Q: The target is a DUF4224 domain-containing protein from Burkholderiales.

Target sequence: MNDYLSMHELAELIGCKANQRALMMKWLTAHRWRYVVDAHGQPKVARAYRDKKLGIANEIENKKHDETPNLKAFAHA

Starting nanobody, numbered sequentially: QVQLVETGGGLVQAGGSLRLSCATSGFISNIVAKGWYRQAPGKERELVASIFTSGYTRYADSVKGRFTISRDNAKNTISLEMNSLKPDDTAVYYCNIIRREGGFKSNWGQGTQVTVSS

The two are predicted to dock like this:
């Protein structure tokens, strides 16, 4: 199972196009969503985190450690 | 406004099968996910299954391999196929959608009773 949302899944979550990574990061930051930026500059949102933020996860899955904020989520040129 | 209507609940013997359907009346845009939840007496409502617009599905551990969520986008319906039913599956089953509207908002159906007798 992929631990991170694909760019298409992230686009559906945010309501944008899959190639609009700058818009995605602006949205995620403005709405205080946790994300990391990979070596290619693409935003990564954990699938378990998305499920929790949407209220989909149950108690057993909620015991997994949340991702801590990552300084790369704020790193950019 | 938008209404979700569940059908297909009822009384069934353990080991039996049921198929729930959820139809949406009204217009909904910006749907992120659809799903089924259930609530037994004295318990909190829990996830059963969800399906995202991408096609990604997730199931509660207690129903994996026995329940299958599916969708028909042309009819704006989702279904829950429930096989190998156990008395512990007895609950009111609710249809849910999650949509983008400023943030994320849910709509809930009225619920349909599923009772599994031993």
């Amino acid at each position: 199972m992929n631990d991170y949302l694909s760019m298409h899944e992230l686009a559906e979550l945010i309501g944008c196009k899959a190639n609009q990574r700058a818009l995605m990061m602006k949205w995620l930051t403005a709405h205080r969503w946790r994300y990391v930026v990979d070596a290619h500059g693409q935003p990564k949102v954990a699938r378990a985190y998305r499920d929790k933020k949407l209220g989909i996860a149950n108690e057993i899955e909620n015991k997994k450690h949340d991702e801590t904020p990552n300084l790369k989520a704020f790193a950019h040129a | 406004q938008v209404q979700l209507v569940e059908t297909g609940g009822g009384l069934v013997q353990a080991g039996g099968s049921l198929r729930l359907s959820c139809a949406t009346s009204g217009f909904i845009s910006n749907i992120v996910a659809k799903g089924w939840y259930r609530q037994a007496p004295g318990k909190e409502r829990e996830l059963v299954a969800s399906i995202f617009t991408s096609g990604y599905t997730r199931y509660a551990d207690s129903v994996k391999g026995r329940f299958t969520i599916s969708r028909d986008n042309a009819k704006n319906t989702i279904s829950l196929e429930m096989n190998s039913l156990k008395p512990d599956d007895t609950a009111v089953y609710y249809c849910n959608i999650i949509r983008r509207e400023g943030g994320f908002k849910s709509n809930w159906g009225q619920g349909t009773q599923v009772t599994v007798s031993s």

A: All structures here are computed, and each change's effect on binding is predicted rather than measured.

Q: What happens in the first trial, with p.Val32Tyr in the binder's CDR1?

A: Val32 only grazes the target's Glu12, Leu13 and Leu54. The variant ranks lower, so the starting design remains the parent, the best design so far. Tyrosine packs against all three and hydrogen-bonds to target Arg50, but the binder shifts and its Ser54 trades target Glu9 for Glu12. The ring may be too large for the original seating.

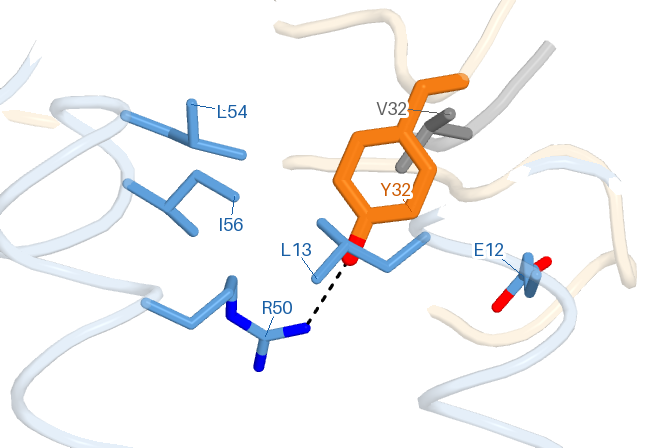
The p.Val32Tyr site, with the old side chain gray, the new one orange, and target Glu12, Leu13, Arg50 and Leu54 blue. Throughout, dashed lines are the polar contacts of just the one model drawn; a bond that most other predictions lack is treated as absent in the text.

Q: What about p.Ala33Val, p.Ser50Val and p.Ser54Ala together?

A: Ala33 in CDR1 and Ser50 in CDR2 scarcely reach target Ile56, while Ser54 in CDR2 hydrogen-bonds to target Glu9. This combination ranks higher and becomes the parent. Both valines now pack against Ile56, and Ala54 lies against target Glu9 and Glu12, although binder Arg58 loses its salt bridge to target Glu61. Better nonpolar coverage of Ile56 may help, but the trial isolates no single replacement.

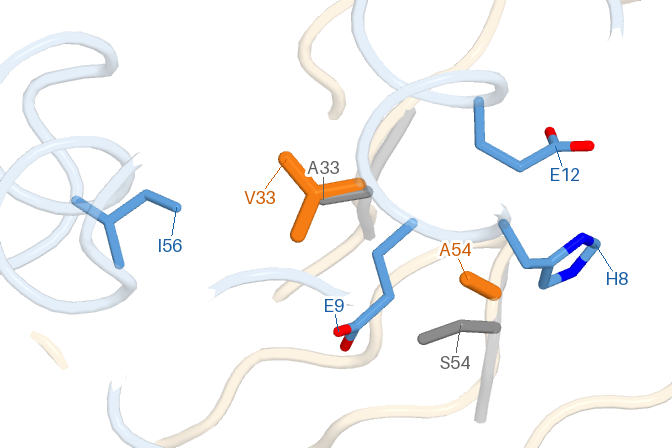
Replacements p.Ser54Ala and p.Ala33Val beside target Glu9, Glu12 and Ile56.

Q: How does p.Tyr56Glu fare?

A: The binder's Tyr56, in CDR2, rests against target Arg47. Glutamate ranks higher and is carried forward. It keeps that packing and forms salt bridges with target Arg47 and Arg50. Pairing with two positive side chains probably outweighs the like charges that come close: Glu56 with target Glu9, and binder Arg58 with Arg50.

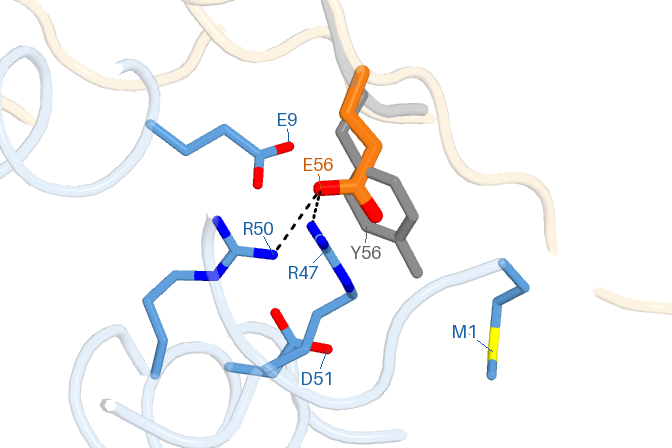
Replacement p.Tyr56Glu among target Glu9, Arg47 and Arg50.

Q: And p.Arg100His, in CDR3?

A: Arg100 hydrogen-bonds to the backbone of target Glu12 and lies along target Ile14 and Gly15. With histidine the design ranks far lower, and the parent stays. The ring bonds to the target's Leu13 backbone instead and touches its Ile14 and Trp27. Being shorter and usually uncharged, histidine seems a poor substitute for arginine's reach toward Glu12 and Gly15.

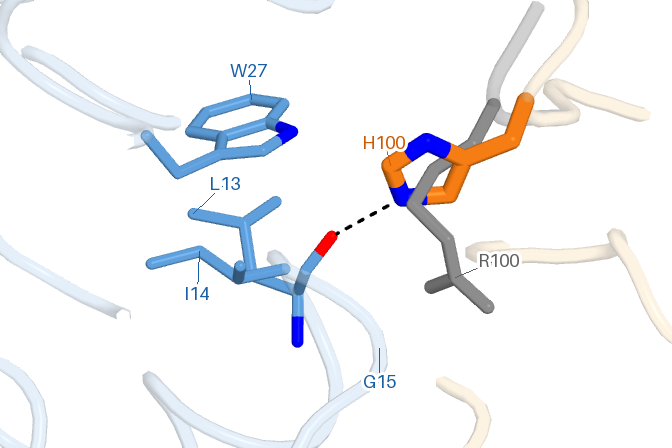
Replacement p.Arg100His near target Leu13, Ile14, Gly15 and Trp27, with the parent overlaid on the new pose.

Q: What comes of p.Ala54Ser with p.Glu56Tyr?

A: Ala54 touches target Glu9 and Glu12, and Glu56 pairs with target Arg47 and Arg50. Restoring both starting residues ranks lower, so neither is kept. Serine regains its hydrogen bond to Glu9, while tyrosine merely packs against Arg47. The missing salt bridges probably contribute, since glutamate helps when introduced alone; serine's share is unclear.

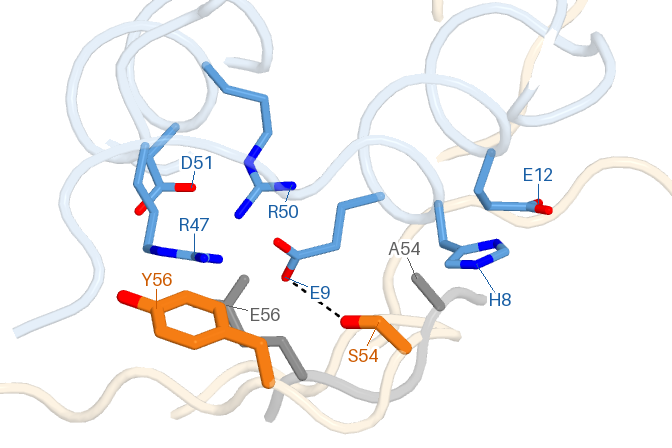
Replacements p.Glu56Tyr and p.Ala54Ser with target Glu9, Glu12, Arg47 and Arg50.

Q: What does p.Phe52Leu do?

A: Phe52, in CDR2, sits against target Arg50 and Ile56. Leucine ranks lower and is dropped. It touches the same two residues, so the contacts alone do not explain the result. A broad, flat ring may cover them better, and aromatic faces can interact favorably with arginine's positive charge.

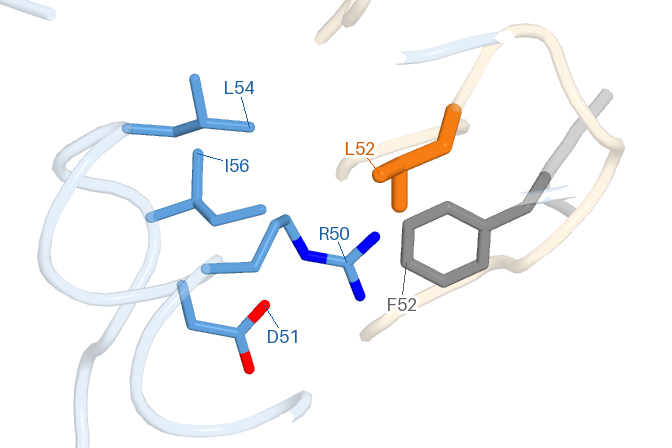
Replacement p.Phe52Leu beside target Arg50 and Ile56.

Q: How about p.Arg58Lys together with p.Arg100Val?

A: Arg58, in CDR2, forms a salt bridge with target Asp51, and Arg100 reaches target Glu12, Ile14 and Gly15. The pair ranks far lower, leaving the parent unchanged. Lysine keeps the salt bridge and adds packing against Asp51, whereas valine gives up all of Arg100's contacts and touches only target Trp27. That points toward position 100, though neither replacement is tested alone.

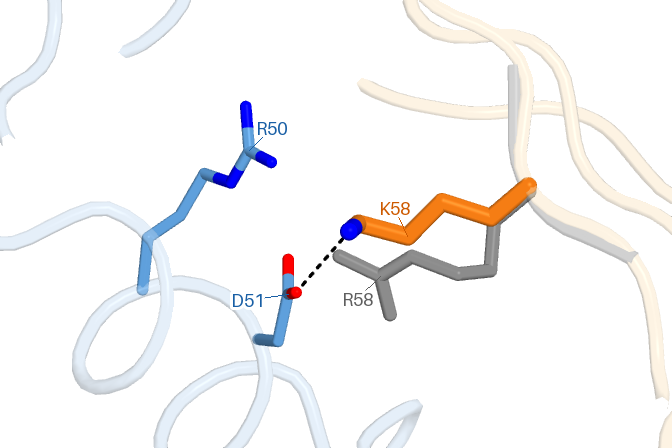
Replacement p.Arg58Lys near target Arg50 and Asp51, with the parent overlaid on the new pose.

Q: And when p.Phe52Ser accompanies p.Arg100Val?

A: Phe52 covers target Arg50 and Ile56, while Arg100 holds the target's Glu12 backbone. This variant ranks far lower and is discarded. Its placement on the target is too uncertain to describe new contacts. Shrinking two large interface side chains at once plausibly removes too much support.

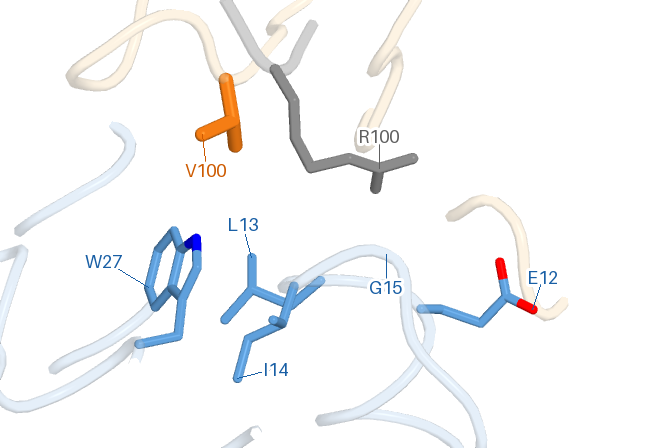
Replacement p.Arg100Val near target Glu12, Ile14, Gly15 and Trp27, with the variant overlaid on the parent's pose.

Q: What is the result of p.Thr53Ser plus p.Arg100Leu?

A: Thr53, in CDR2, just brushes target Glu12, whose backbone accepts Arg100's hydrogen bond. The result ranks lower, and the parent stands. Ser53 gains a hydrogen bond to Glu12; leucine packs against target Ile14 and Trp27, but its side chain cannot make the backbone bond. The drop is milder than in the earlier Arg100 trials, perhaps because serine compensates or leucine fits better.

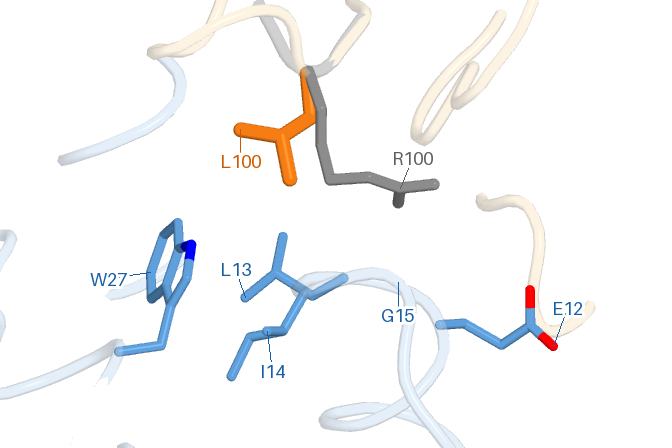
Replacement p.Arg100Leu with target Glu12, Ile14, Gly15 and Trp27.

Q: Where does p.Ala54Asn land?

A: Ala54 nestles against target Glu9 and Glu12. Asparagine ranks lower, so alanine stays. Asn54 hydrogen-bonds to Glu9 and binder Thr53 to Glu12, but alanine's packing disappears, as does that of binder Val32 against target Leu13. Surface hydrogen bonds compete with water and may not repay the loss of a close fit.

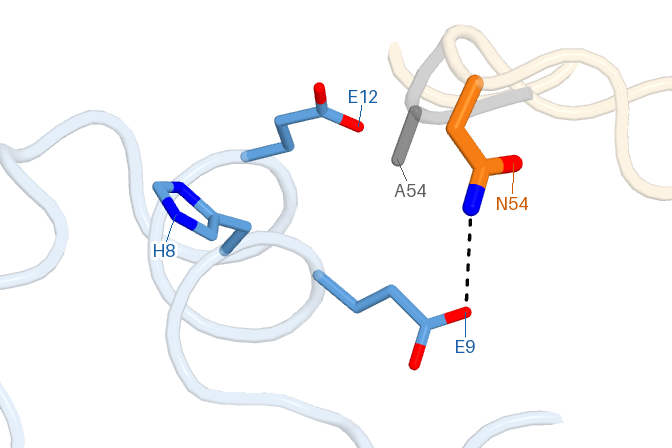
Replacement p.Ala54Asn beside target His8, Glu9 and Glu12.

Q: What about combining p.Val33Leu, p.Arg100Gly and p.Phe104Leu?

A: Val33 touches target Ile56, and Arg100 meets target Glu12, Ile14 and Gly15. Phe104, in CDR3, occupies a hydrophobic patch formed by the target's Leu13, Trp27, Trp33 and Leu54. The combination ranks far lower and is not kept. No reliable arrangement of the complex emerges. Losing both the arginine and the aromatic ring may undo CDR3's hold, but the three effects cannot be separated.

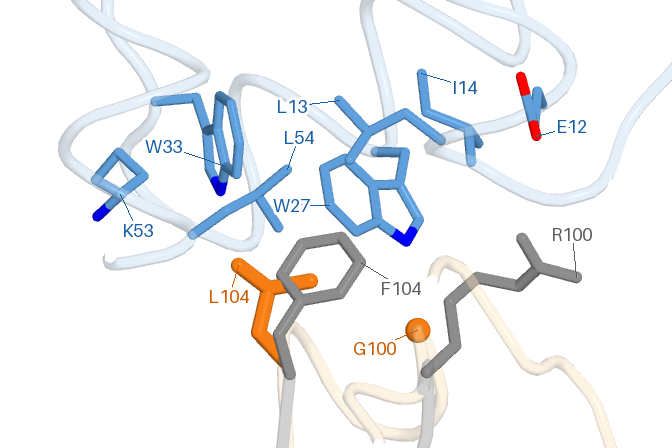
Replacements p.Phe104Leu and p.Arg100Gly with target Glu12, Leu13, Trp27, Trp33 and Leu54.

Q: How do p.Thr57Ile and p.Arg58Lys do together?

A: Thr57, in CDR2, has no consistent target contact. Arg58 pairs with target Asp51 but lies near the like charge of target Arg50. This design ranks higher and takes over as parent. The binder shifts, and lysine packs against Asp51, keeping the salt bridge without the close approach to Arg50. Reduced repulsion may help, while Ile57, still without a lasting contact, could act through the loop's shape. Lysine's presence here also suggests that valine drives the drop when p.Arg58Lys and p.Arg100Val are paired.

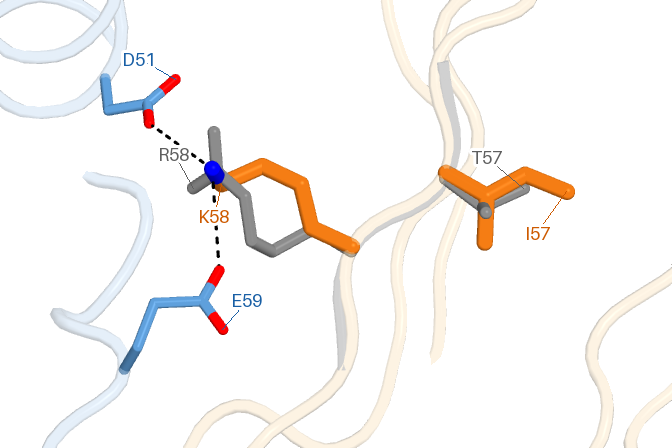
Replacements p.Arg58Lys and p.Thr57Ile near target Asp51 and Glu59, with the previous parent overlaid on the new pose.

Q: What follows from p.Val33Asp, p.Lys58Arg and p.Gly103Thr?

A: Val33 meets target Ile56, Lys58 pairs with target Asp51, and Gly103 in CDR3 has no regular partner. Together the replacements rank far lower, so the parent is retained. The complex is too uncertain to read contacts from. Placing a charged aspartate against nonpolar Ile56 is a plausible cost, although the other two replacements may contribute.

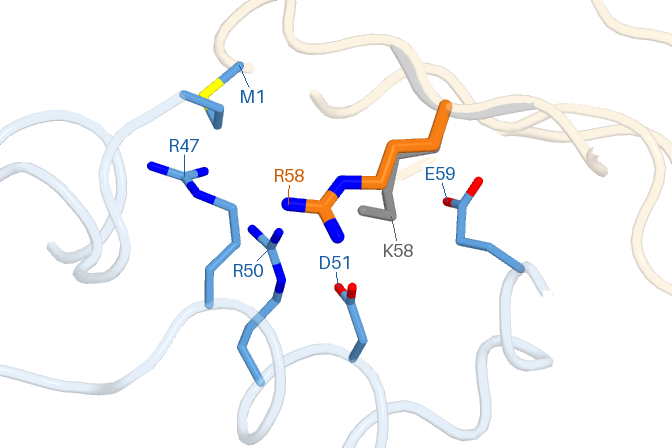
Replacement p.Lys58Arg near target Arg50 and Asp51, with the variant overlaid on the parent's pose.

Q: And p.Glu56Leu with p.Gly103Gln?

A: In this parent, Glu56 bridges to target Arg47 and Arg50 and also touches target Met1; Gly103 makes no stable contact. The variant ranks far lower and is set aside. Leucine only skims the arginines, glutamine finds no partner, and packing is lost between binder Lys58 and target Asp51 and between binder Arg100 and target Gly15. Lost charge pairing is the likeliest cause, though replacing glycine could also constrain CDR3.

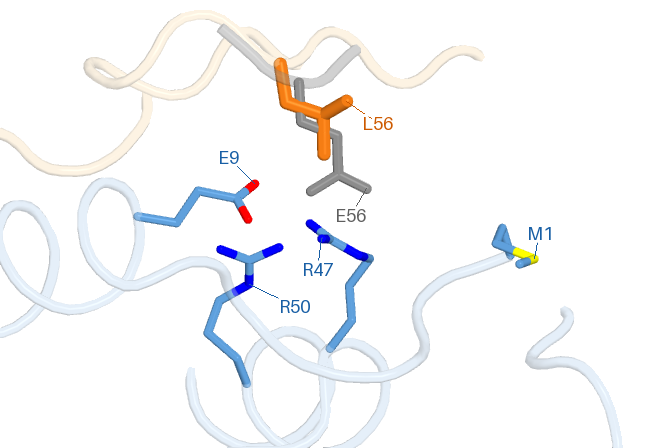
Replacement p.Glu56Leu among target Met1, Glu9, Arg47 and Arg50.

Q: What about p.Glu56Phe with p.Gly102Tyr?

A: Glu56 holds the same salt bridges, and Gly102 in CDR3 lightly touches target His31. The parent stays, because this pair ranks far lower. Phenylalanine packs against target Arg47 but offers no negative charge, and Tyr102 makes no lasting contact. This fits a need for charge at binder position 56, with the caveat that a glycine changes too.

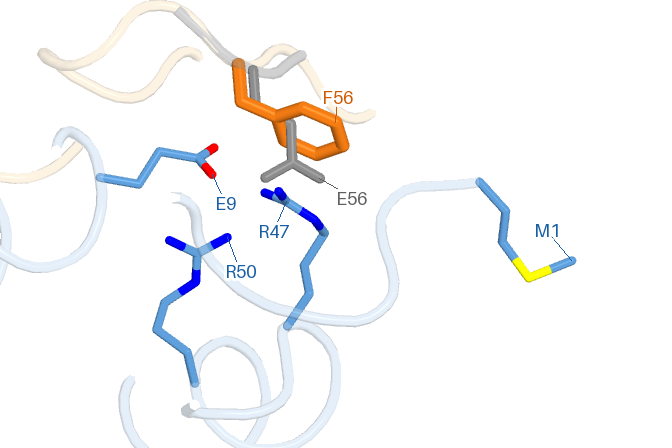
Replacement p.Glu56Phe among target Met1, Glu9, Arg47 and Arg50.

Q: How does the trial of p.Gly103Leu and p.Lys105Asn turn out?

A: Neither CDR3 residue consistently touches the target. The design ranks lower and is not carried forward. The new side chains find no partners either, but the binder shifts and Phe104, between them, loses target Leu13, Trp27 and Trp33. Binder Arg100 gains hydrogen bonds to the target's Leu13 and Ile14 backbone, apparently without making up the loss. One or both flanking residues probably help position the aromatic ring.

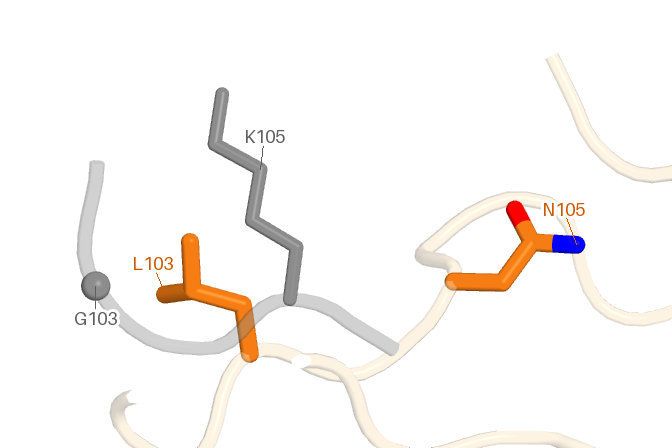
Replacements p.Gly103Leu and p.Lys105Asn, with the parent overlaid on the new pose and no target residue near enough to draw.

Q: What does p.Val33Ala do alone?

A: Val33 packs against target Ile56. With alanine the ranking is about level, and the parent keeps valine. The Ile56 contact fades, while binder Arg100 gains a hydrogen bond to the target's Leu13 backbone. Valine's packing thus seems dispensable in this setting, or is offset by the new bond.

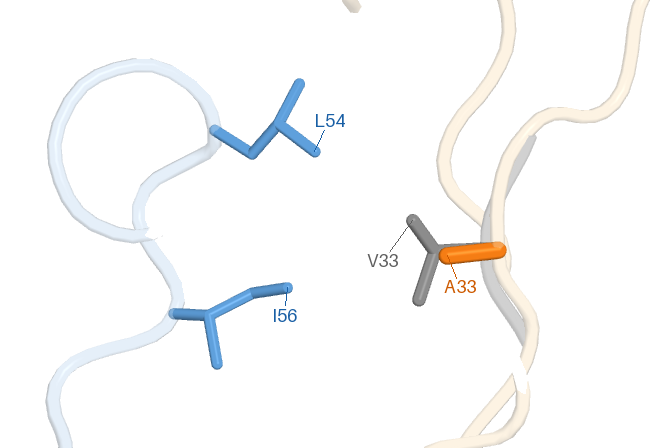
Replacement p.Val33Ala beside target Leu54 and Ile56.

Q: Which design is best overall?

A: It carries p.Ala33Val, p.Ser50Val, p.Ser54Ala, p.Tyr56Glu, p.Thr57Ile and p.Arg58Lys. It ranks far higher than the start, and its interface is predicted with confidence.

Its sequence: QVQLVETGGGLVQAGGSLRLSCATSGFISNIVVKGWYRQAPGKERELVAVIFTAGEIKYADSVKGRFTISRDNAKNTISLEMNSLKPDDTAVYYCNIIRREGGFKSNWGQGTQVTVSS

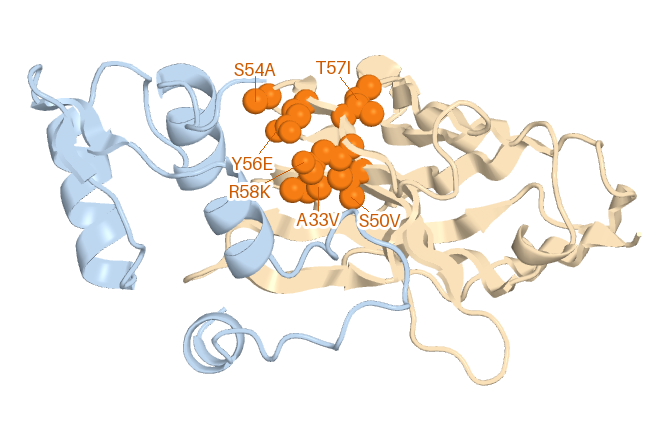
The whole final complex, with the target pale blue, the binder pale orange and side chains that differ from the start as orange spheres.

Q: What does this target want from a binder?

A: The predictions favor matched charges beside hydrophobic packing. In CDR2, that means an acidic Glu56 facing target Arg47 and Arg50, and a positive residue at 58 facing target Asp51, with lysine alongside Ile57 doing best. They also favor an aromatic Phe52 against target Arg50 and Ile56, and a small Ala54 against target Glu9 and Glu12. In CDR1, compact nonpolar side chains suit: valine at 32, and valine or alanine at 33.

In CDR3, they favor Arg100's long reach to the target's Glu12 backbone. The best design also keeps Ile98 against target Leu54 and Phe104 against target Leu13, Trp27, Trp33 and Leu54, though neither is tested alone.

The predictions argue against shortening Arg100, removing Glu56's charge or Phe52's ring, and enlarging binder positions 32 or 54. Less certainly, since the evidence comes from combined replacements, they discourage a negative charge at 33 and changes to the loop around Phe104, even at positions that make no steady contact with the target.